# Side-chain recognition between a minibinder and a heme-binding protein

The target was a heme-binding protein with the sequence: MSKLKILGLTLLFSSTVAHSVELKQVYSLDLQTAKVLASEAERVCKNIHQNIAVAVVDQGGNTLYAHRHESVGSHNLDAAEQKAFTALSTKTATLALSQTANSNPDAKNLTTVSKLLLLGGGLPIRYQNQVVGAIGVAGAGGAKNDDYCAKSAIQILKNL

The starting design was a 64-residue minibinder: MSLLERLKEEFKEYFEEKKEETGMEPEDILSDFDDNKVFPKKEAIEEEGLTVNEIYEIFRELIQ

Folding the sequences together gives this model.
Amino acid sequence: MSKLKILGLTLLFSSTVAHSVELKQVYSLDLQTAKVLASEAERVCKNIHQNIAVAVVDQGGNTLYAHRHESVGSHNLDAAEQKAFTALSTKTATLALSQTANSNPDAKNLTTVSKLLLLGGGLPIRYQNQVVGAIGVAGAGGAKNDDYCAKSAIQILKNL
Amino acid sequence: MSLLERLKEEFKEYFEEKKEETGMEPEDILSDFDDNKVFPKKEAIEEEGLTVNEIYEIFRELIQ
């Protein structure tokens, strides 16, 4: 009686997880909406007798639309763009950032970041808890006025 | 005279003029000055090793 030893070949199925590259889908403002926001900021500021520079950026921080009233300094357009970028990047109103940098020692280092402009007038624009763009306003006679005009303008999007 | 010292001198004059002409609150005058006088010099300020934000905080301390 010969015992046949069956050499069992154990097939090890190693599941290699293929490294897949996935692209993130994000919401971003379009040009038409950017123009409407800028016009609303201008309208609101006109009611307080202020001319402005205004810029609206998309989710990537790229300027979609910007304009400057000719009575407002040329550098105010650059400031409006930088306020919009700051609000987009930090997901925070630039007036709130300015107040935090002044009052919180742990946040004071934000003032050393040259890409940011910690001055009121920049606001993030949200849709479904995502920042989809930002608006920046400058030249309205002070940071509180700039913030007011930007904050008021984004209210036209409250039904998104 | 350094760029910061020149900006301080300019701010003193600007502050008094705006306060007399408009009655604006000190912080509102400061932010208006920053927009119109400091920010245009952003590149020169950065060559001195500072940021516009650091200049703003220095001047905020001056008006307190």

All structures and binding effects described here were computed, and none was measured.

## Helix 2 and the target's glycine-rich loop

The first trial made the swap D32E in the binder's helix 2, where the aspartate only grazed target G141 and G142. Predicted affinity was much lower, and the starting design remained the incumbent, the best design so far. The variant could not be placed reliably on the target. There may have been too little room for a longer side chain so near the loop's backbone.

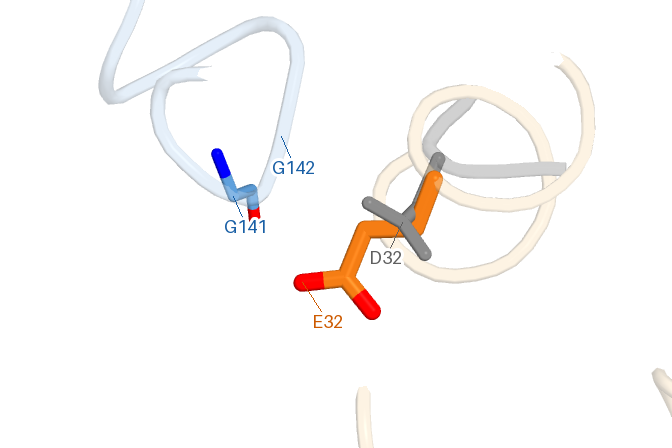
D32E beside target G141 and G142, with the old side chain in gray, the new one in orange and target residues in blue. The close-ups each come from a single predicted structure, whose polar contacts are dashed; the discussion ignores those that don't recur across predictions.

The second trial, S31N, replaced a serine that lay against target G142 and A143 and hydrogen-bonded to the A143 backbone. The swap was computed to be strongly unfavorable. No dependable binding geometry emerged, but asparagine plausibly could not reproduce the close fit of the serine hydroxyl.

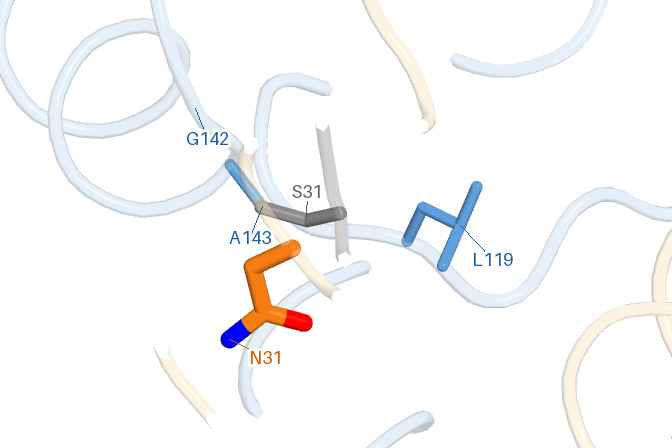
S31N with target L119, G142 and A143.

## Helix 4 and the binder's loops

The third trial paired K37Y, at a helix 2 position without lasting target contact, with E54Q in helix 4, where the glutamate rested on target T111 and T112. Predicted affinity was higher, and this variant became the incumbent. Y37 also made no lasting contact, while Q54 touched only T111. These contacts did not explain the gain, and neither swap could be credited alone.

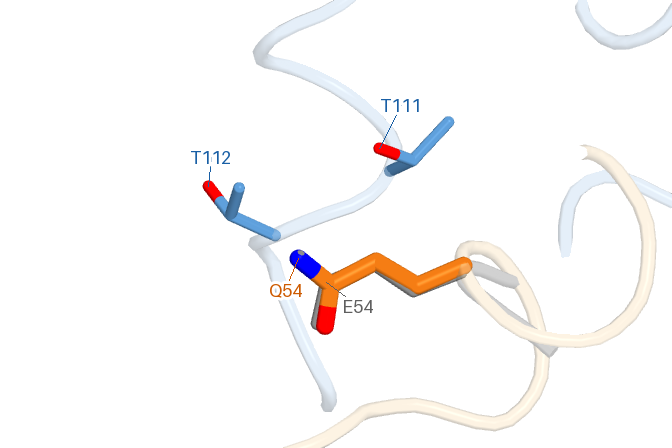
E54Q with target T111 and T112.

In the fourth trial, D28I altered a helix 2 aspartate that brushed target G141, G142 and K144, and E57Y altered a helix 4 glutamate lying against target N102. The pair was computed to be strongly unfavorable. I28 skimmed G141, and Y57 met N102 and target K108. Elsewhere, binder S31, F39 and K42 lost contacts with target G142, Q82 and S114, respectively, suggesting that one or both swaps had shifted how the binder sat.

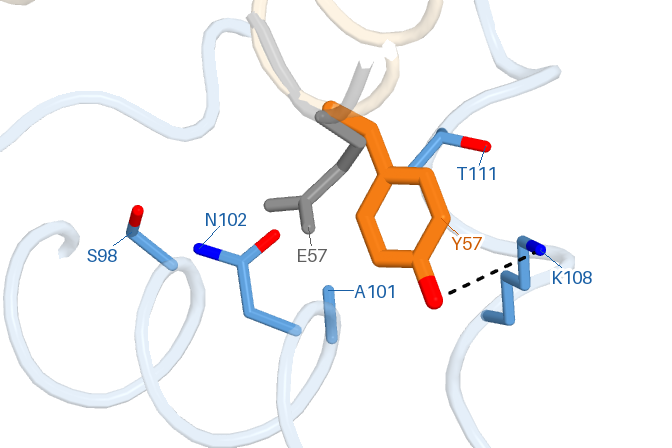
E57Y with target S98, A101, N102, K108 and T111.

The fifth trial, F39R, concerned a loop phenylalanine nestled against target D78, A79, Q82 and L117. Predicted affinity was lower. The arginine formed a salt bridge with D78, hydrogen-bonded to Q82 and touched target H75 and A79, but left L117. Binder D28 gained contacts along target G142 to K144, whereas binder S31 and K42 lost their hydrogen bonds to the target backbone, and binder D35 its salt bridge to target K83. The new polar contacts apparently did not repay these losses and that of the aromatic ring.

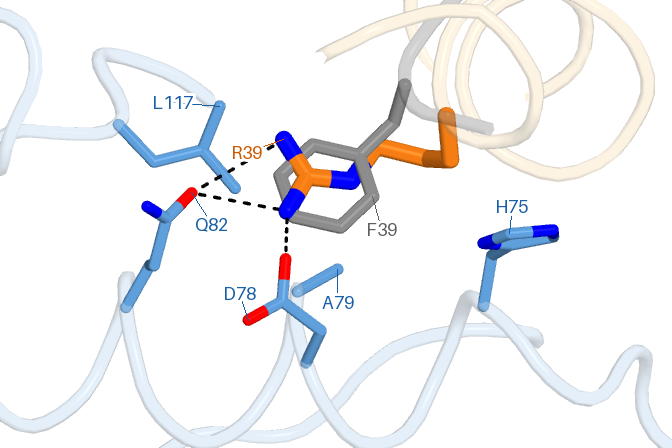
F39R with target H75, D78, A79, Q82 and L117.

The sixth trial introduced Q54W in helix 4, where the glutamine leaned on target T111. The result was a much lower predicted affinity. The complex could not be modelled with confidence, so crowding of the target's threonines by the bulky indole was only a possible cause.

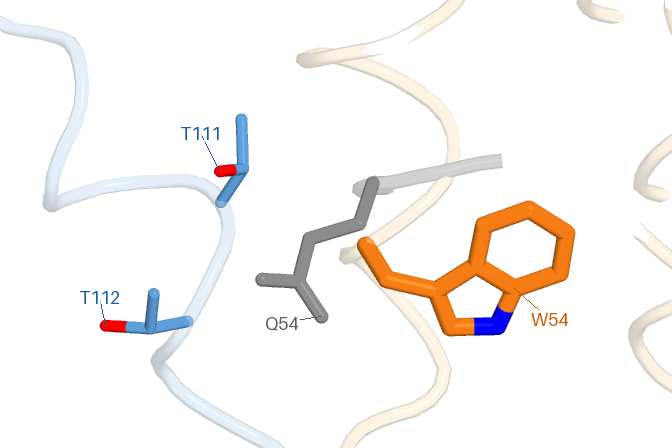
Q54W with target T111 and T112.

Farther along helix 4, the seventh trial made R60N at an arginine that both touched and hydrogen-bonded to target N102. Predicted affinity was essentially unchanged, and the incumbent was kept. N60 scarcely reached N102, but binder Y56 now met it, and binder E57 traded N102 for a salt bridge with target K108. Neighboring side chains seemed able to compensate here.

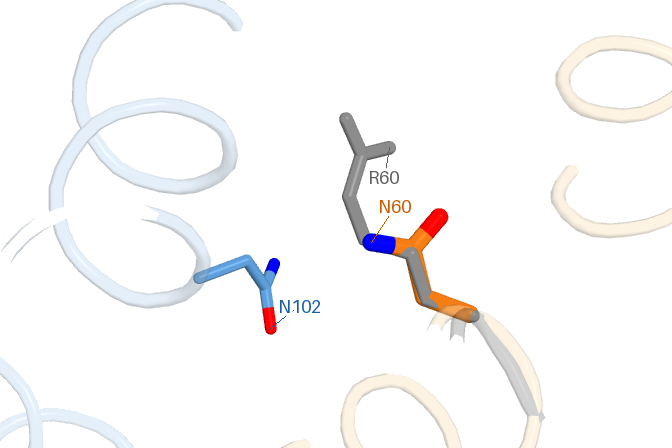
R60N with target N102.

The eighth trial, T51S, removed a methyl group from a loop threonine that hydrogen-bonded to the backbone of target T111 and fitted against T112 and S114. This was computed to be unfavorable. Serine kept the hydrogen bond but lost the packing, which implied that the methyl group made its own contribution.

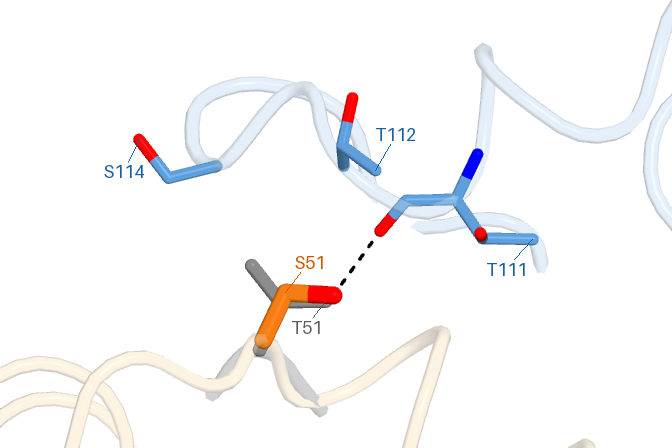
T51S with target T111, T112 and S114.

In the ninth trial, P40L replaced the loop proline resting on target H75. Predicted affinity came out lower. Leucine hardly touched H75, and the links from binder D35 to target K83 and from binder K42 to target S114 disappeared. The D35 backbone gained a hydrogen bond to target N76, and binder E57 again exchanged target N102 for K108. Proline's rigid ring probably helped hold the loop and its neighbors in position.

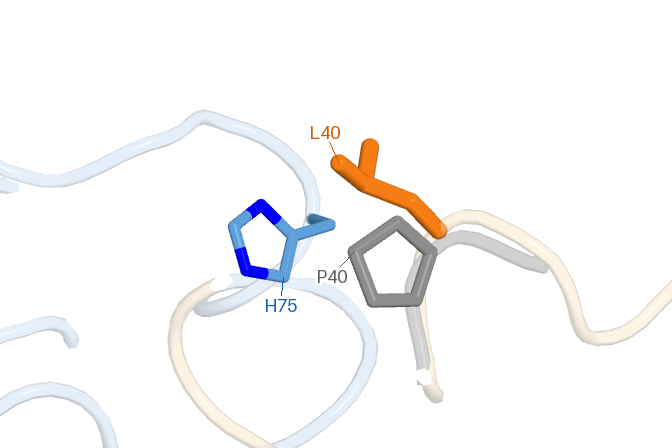
P40L with target H75.

## Binder position 31 and the segment from F39 to K42

The tenth trial combined S31E, at the serine bound to target G142 and A143, with Q54E, at the glutamine touching target T111. Together they were computed to be strongly unfavorable. E31 kept the packing and backbone hydrogen bond at A143 but lost G142, while E54 touched T111 and T112. Neither new carboxylate found a salt bridge, so shedding water may have been costly, although the two effects could not be separated.

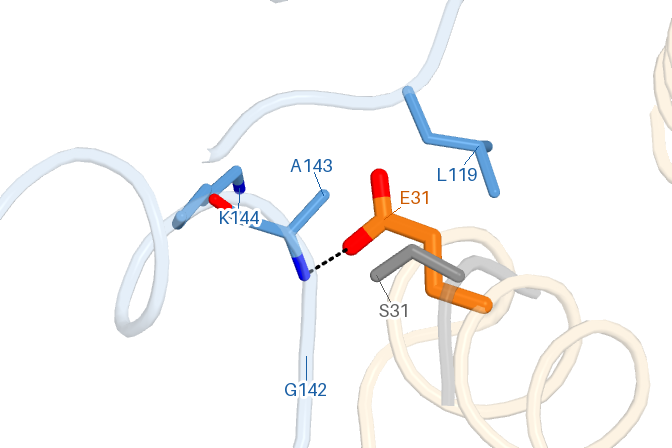
S31E with target L119, G142, A143 and K144.

The eleventh trial made S31W at the same serine, along with F39T at the ring that covered target D78, A79, Q82 and L117. Predicted affinity was far lower, and no trustworthy arrangement of the complex was found. Adding bulk at one contact while removing it at another could have disturbed both.

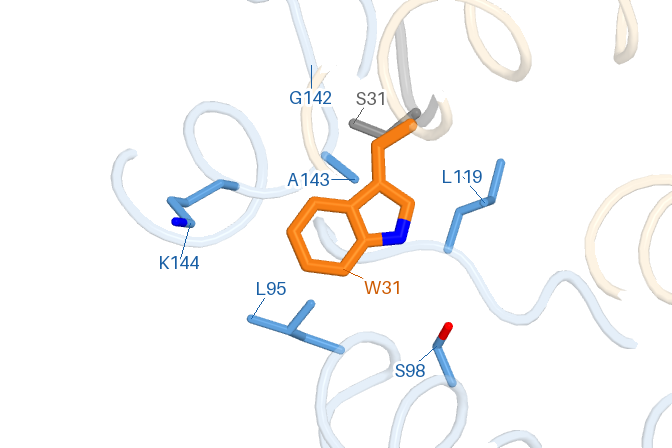
S31W with target L95, S98, L119, G142, A143 and K144.

The twelfth trial applied S31W alone, again replacing the serine at target G142 and A143. It was computed to be unfavorable, though less severely than the pair, suggesting that F39T had added to that loss. Tryptophan spread over G142, A143 and target K144 but made no hydrogen bond to the A143 backbone. Since the smaller asparagine had fared worse, serine's advantage probably lay in its particular geometry as well as its size.

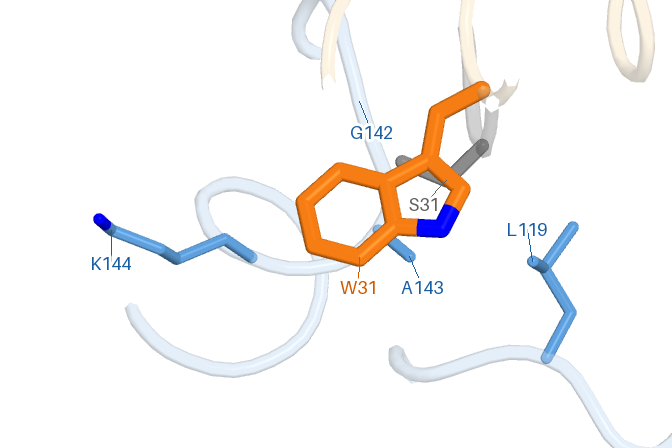
S31W with target L119, G142, A143 and K144.

In the thirteenth trial, F39Y added a hydroxyl to the ring lying on target D78, A79, Q82 and L117, and K42V removed a helix 3 lysine that hydrogen-bonded to the backbone of target S114. The variant had much lower predicted affinity. Y39 kept most of the ring's contacts, exchanging Q82 for target H75, while V42 made no persistent contact. The missing hydrogen bond, a poorly accommodated hydroxyl, or both could have been responsible.

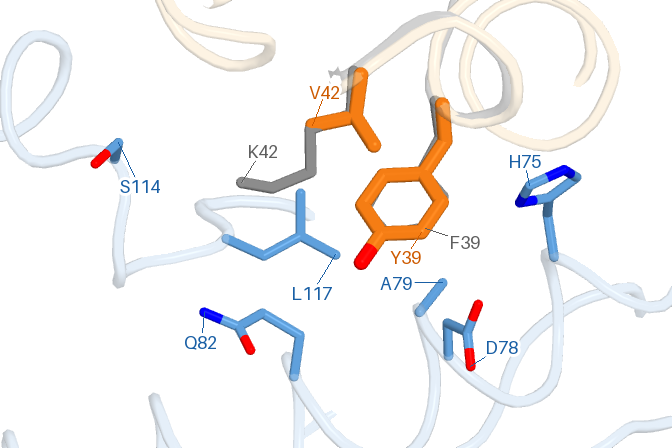
F39Y and K42V with target H75, D78, A79, Q82, S114 and L117.

## Binder position 35 and the face of helix 4

The fourteenth trial, D35K, reversed a charge in helix 2. The aspartate formed a salt bridge with target K83, sat near the like charge of target D146, and hydrogen-bonded through its own backbone to target H75. The swap was computed to be strongly unfavorable. Lysine retained the backbone bond and paired with D146 instead of K83. A positive charge near K83 may have cost more than the new pairing returned.

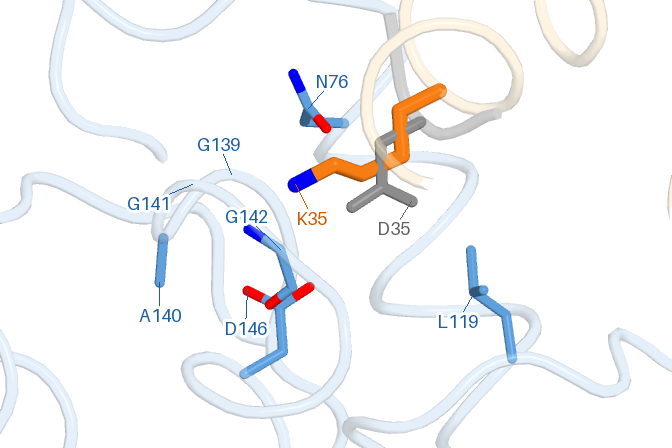
D35K with target N76, L119, G139 to G142 and D146.

The fifteenth trial, D35L, replaced the same aspartate between target K83 and D146 with an uncharged side chain. Predicted affinity was higher, making this variant the incumbent. Leucine kept the backbone bond to target H75 and settled against target N76 and A138. Added packing and relief from repulsion by D146 likely outweighed losing the salt bridge and the contact between binder S31 and target G142.

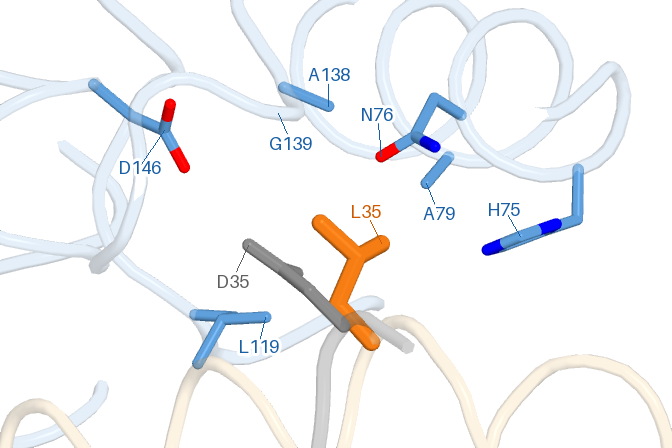
D35L with target H75, N76, A79, L119, A138, G139 and D146.

The sixteenth trial made Q54H in helix 4, where the incumbent's glutamine lay against target T111 and T112. It was computed to be unfavorable. Histidine touched the same threonines, so the contacts offered no explanation, though tryptophan had also fared poorly here.

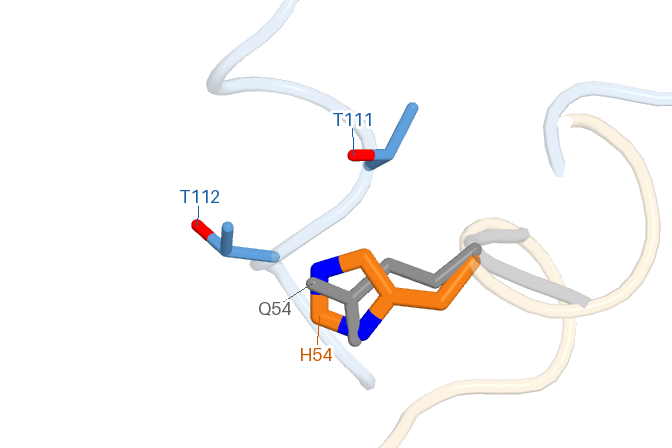
Q54H with target T111 and T112.

In the seventeenth trial, L35E put an acid in place of the leucine that touched target N76 and A138 and bonded through its backbone to H75. The swap was computed to be favorable and was carried into a new incumbent. Glutamate gave up the H75 and N76 contacts but restored the salt bridge with target K83, lay against target L119 and A138, and hydrogen-bonded to the backbone of target G139. Binder D32 also gained packing with target G141, and binder N36 a hydrogen bond to N76. One methylene longer than aspartate, glutamate apparently combined charge pairing with nonpolar contact, despite remaining near target D146.

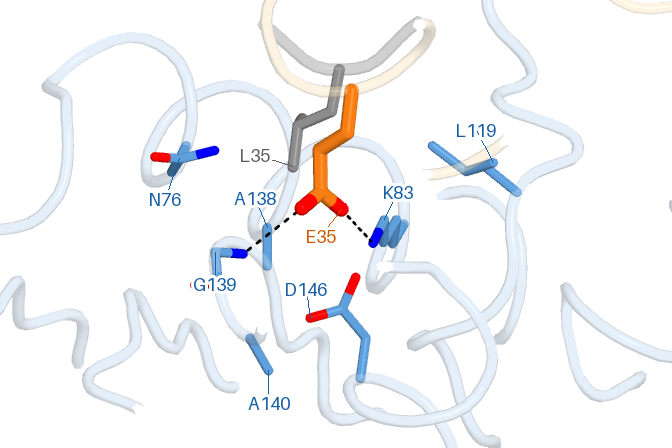
L35E with target N76, K83, L119, A138, G139, A140 and D146.

The eighteenth trial joined K18M, at a helix 1 lysine with no sustained target contact, to E57M, at the helix 4 glutamate resting on target N102. Predicted affinity stayed about level, and neither swap was retained. M18 remained out of steady contact, M57 reached target A101, N102 and T111, and binder E35 gained a hydrogen bond to target N76. The contacts did not reveal why this broader footprint brought no gain.

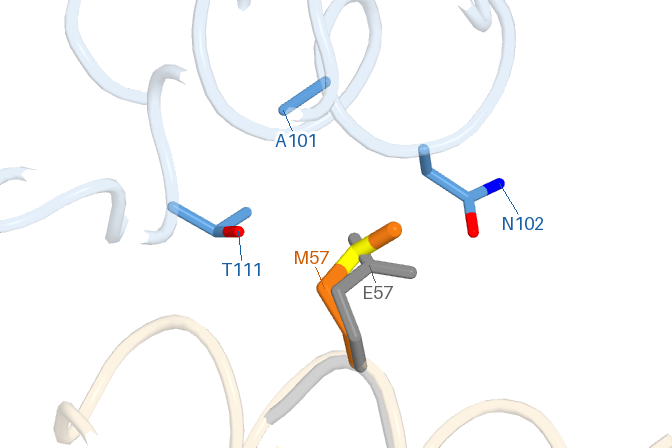
E57M with target A101, N102 and T111.

The nineteenth trial made N53D and R60E in helix 4. The asparagine sat against target T111 and L118 and hydrogen-bonded to the backbone of L116 and L118, while the arginine touched target N102. Predicted affinity was much lower, and the variant had no reliable bound structure. Aspartate lacks the amide's hydrogen-bond donor, which could have broken the backbone pairing, but the charge reversal at binder position 60 may also have contributed.

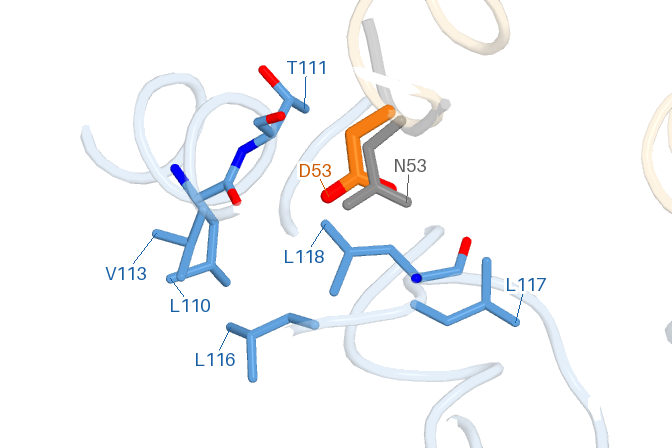
N53D, with the variant overlaid on the earlier design's pose, beside target L110, T111, V113, L116, L117 and L118.

## The interface as a whole

The best design was the incumbent from the seventeenth trial: MSLLERLKEEFKEYFEEKKEETGMEPEDILSDFDENYVFPKKEAIEEEGLTVNQIYEIFRELIQ

It differed from the start by D35E, K37Y and E54Q. Its predicted affinity was much higher, and its interface was modelled with confidence.

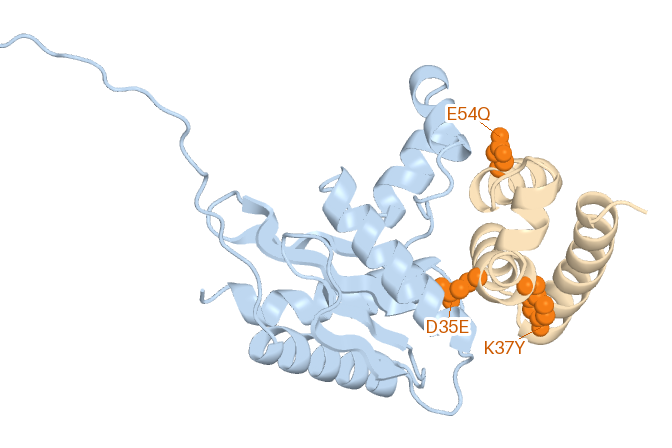
The final complex, with the target in pale blue, the binder in pale orange and the side chains that differ from the start as orange spheres.

The predictions favored glutamate at binder position 35, an acid long enough to pair with target K83 while reaching L119, A138 and the G139 backbone. Leucine came next, then aspartate, with lysine far behind. Beside the target's glycine-rich loop they favored keeping binder S31 and D32. In the binder's loops they favored the aromatic ring of F39, the rigid P40, and T51 with both its hydroxyl and its methyl group.

On helix 4, the predictions preferred glutamine to histidine or tryptophan at position 54, although its gain over glutamate was seen only alongside K37Y. Binder N53 and K42 hydrogen-bonded to the target backbone and appeared worth preserving, but neither was changed alone. Positions 57 and 60 tolerated some substitution without gain. The changes to avoid, by these predictions, were enlarging position 31 or 32, placing a positive charge at 35 or 39, and giving up the loops' close packing, even in exchange for a new salt bridge.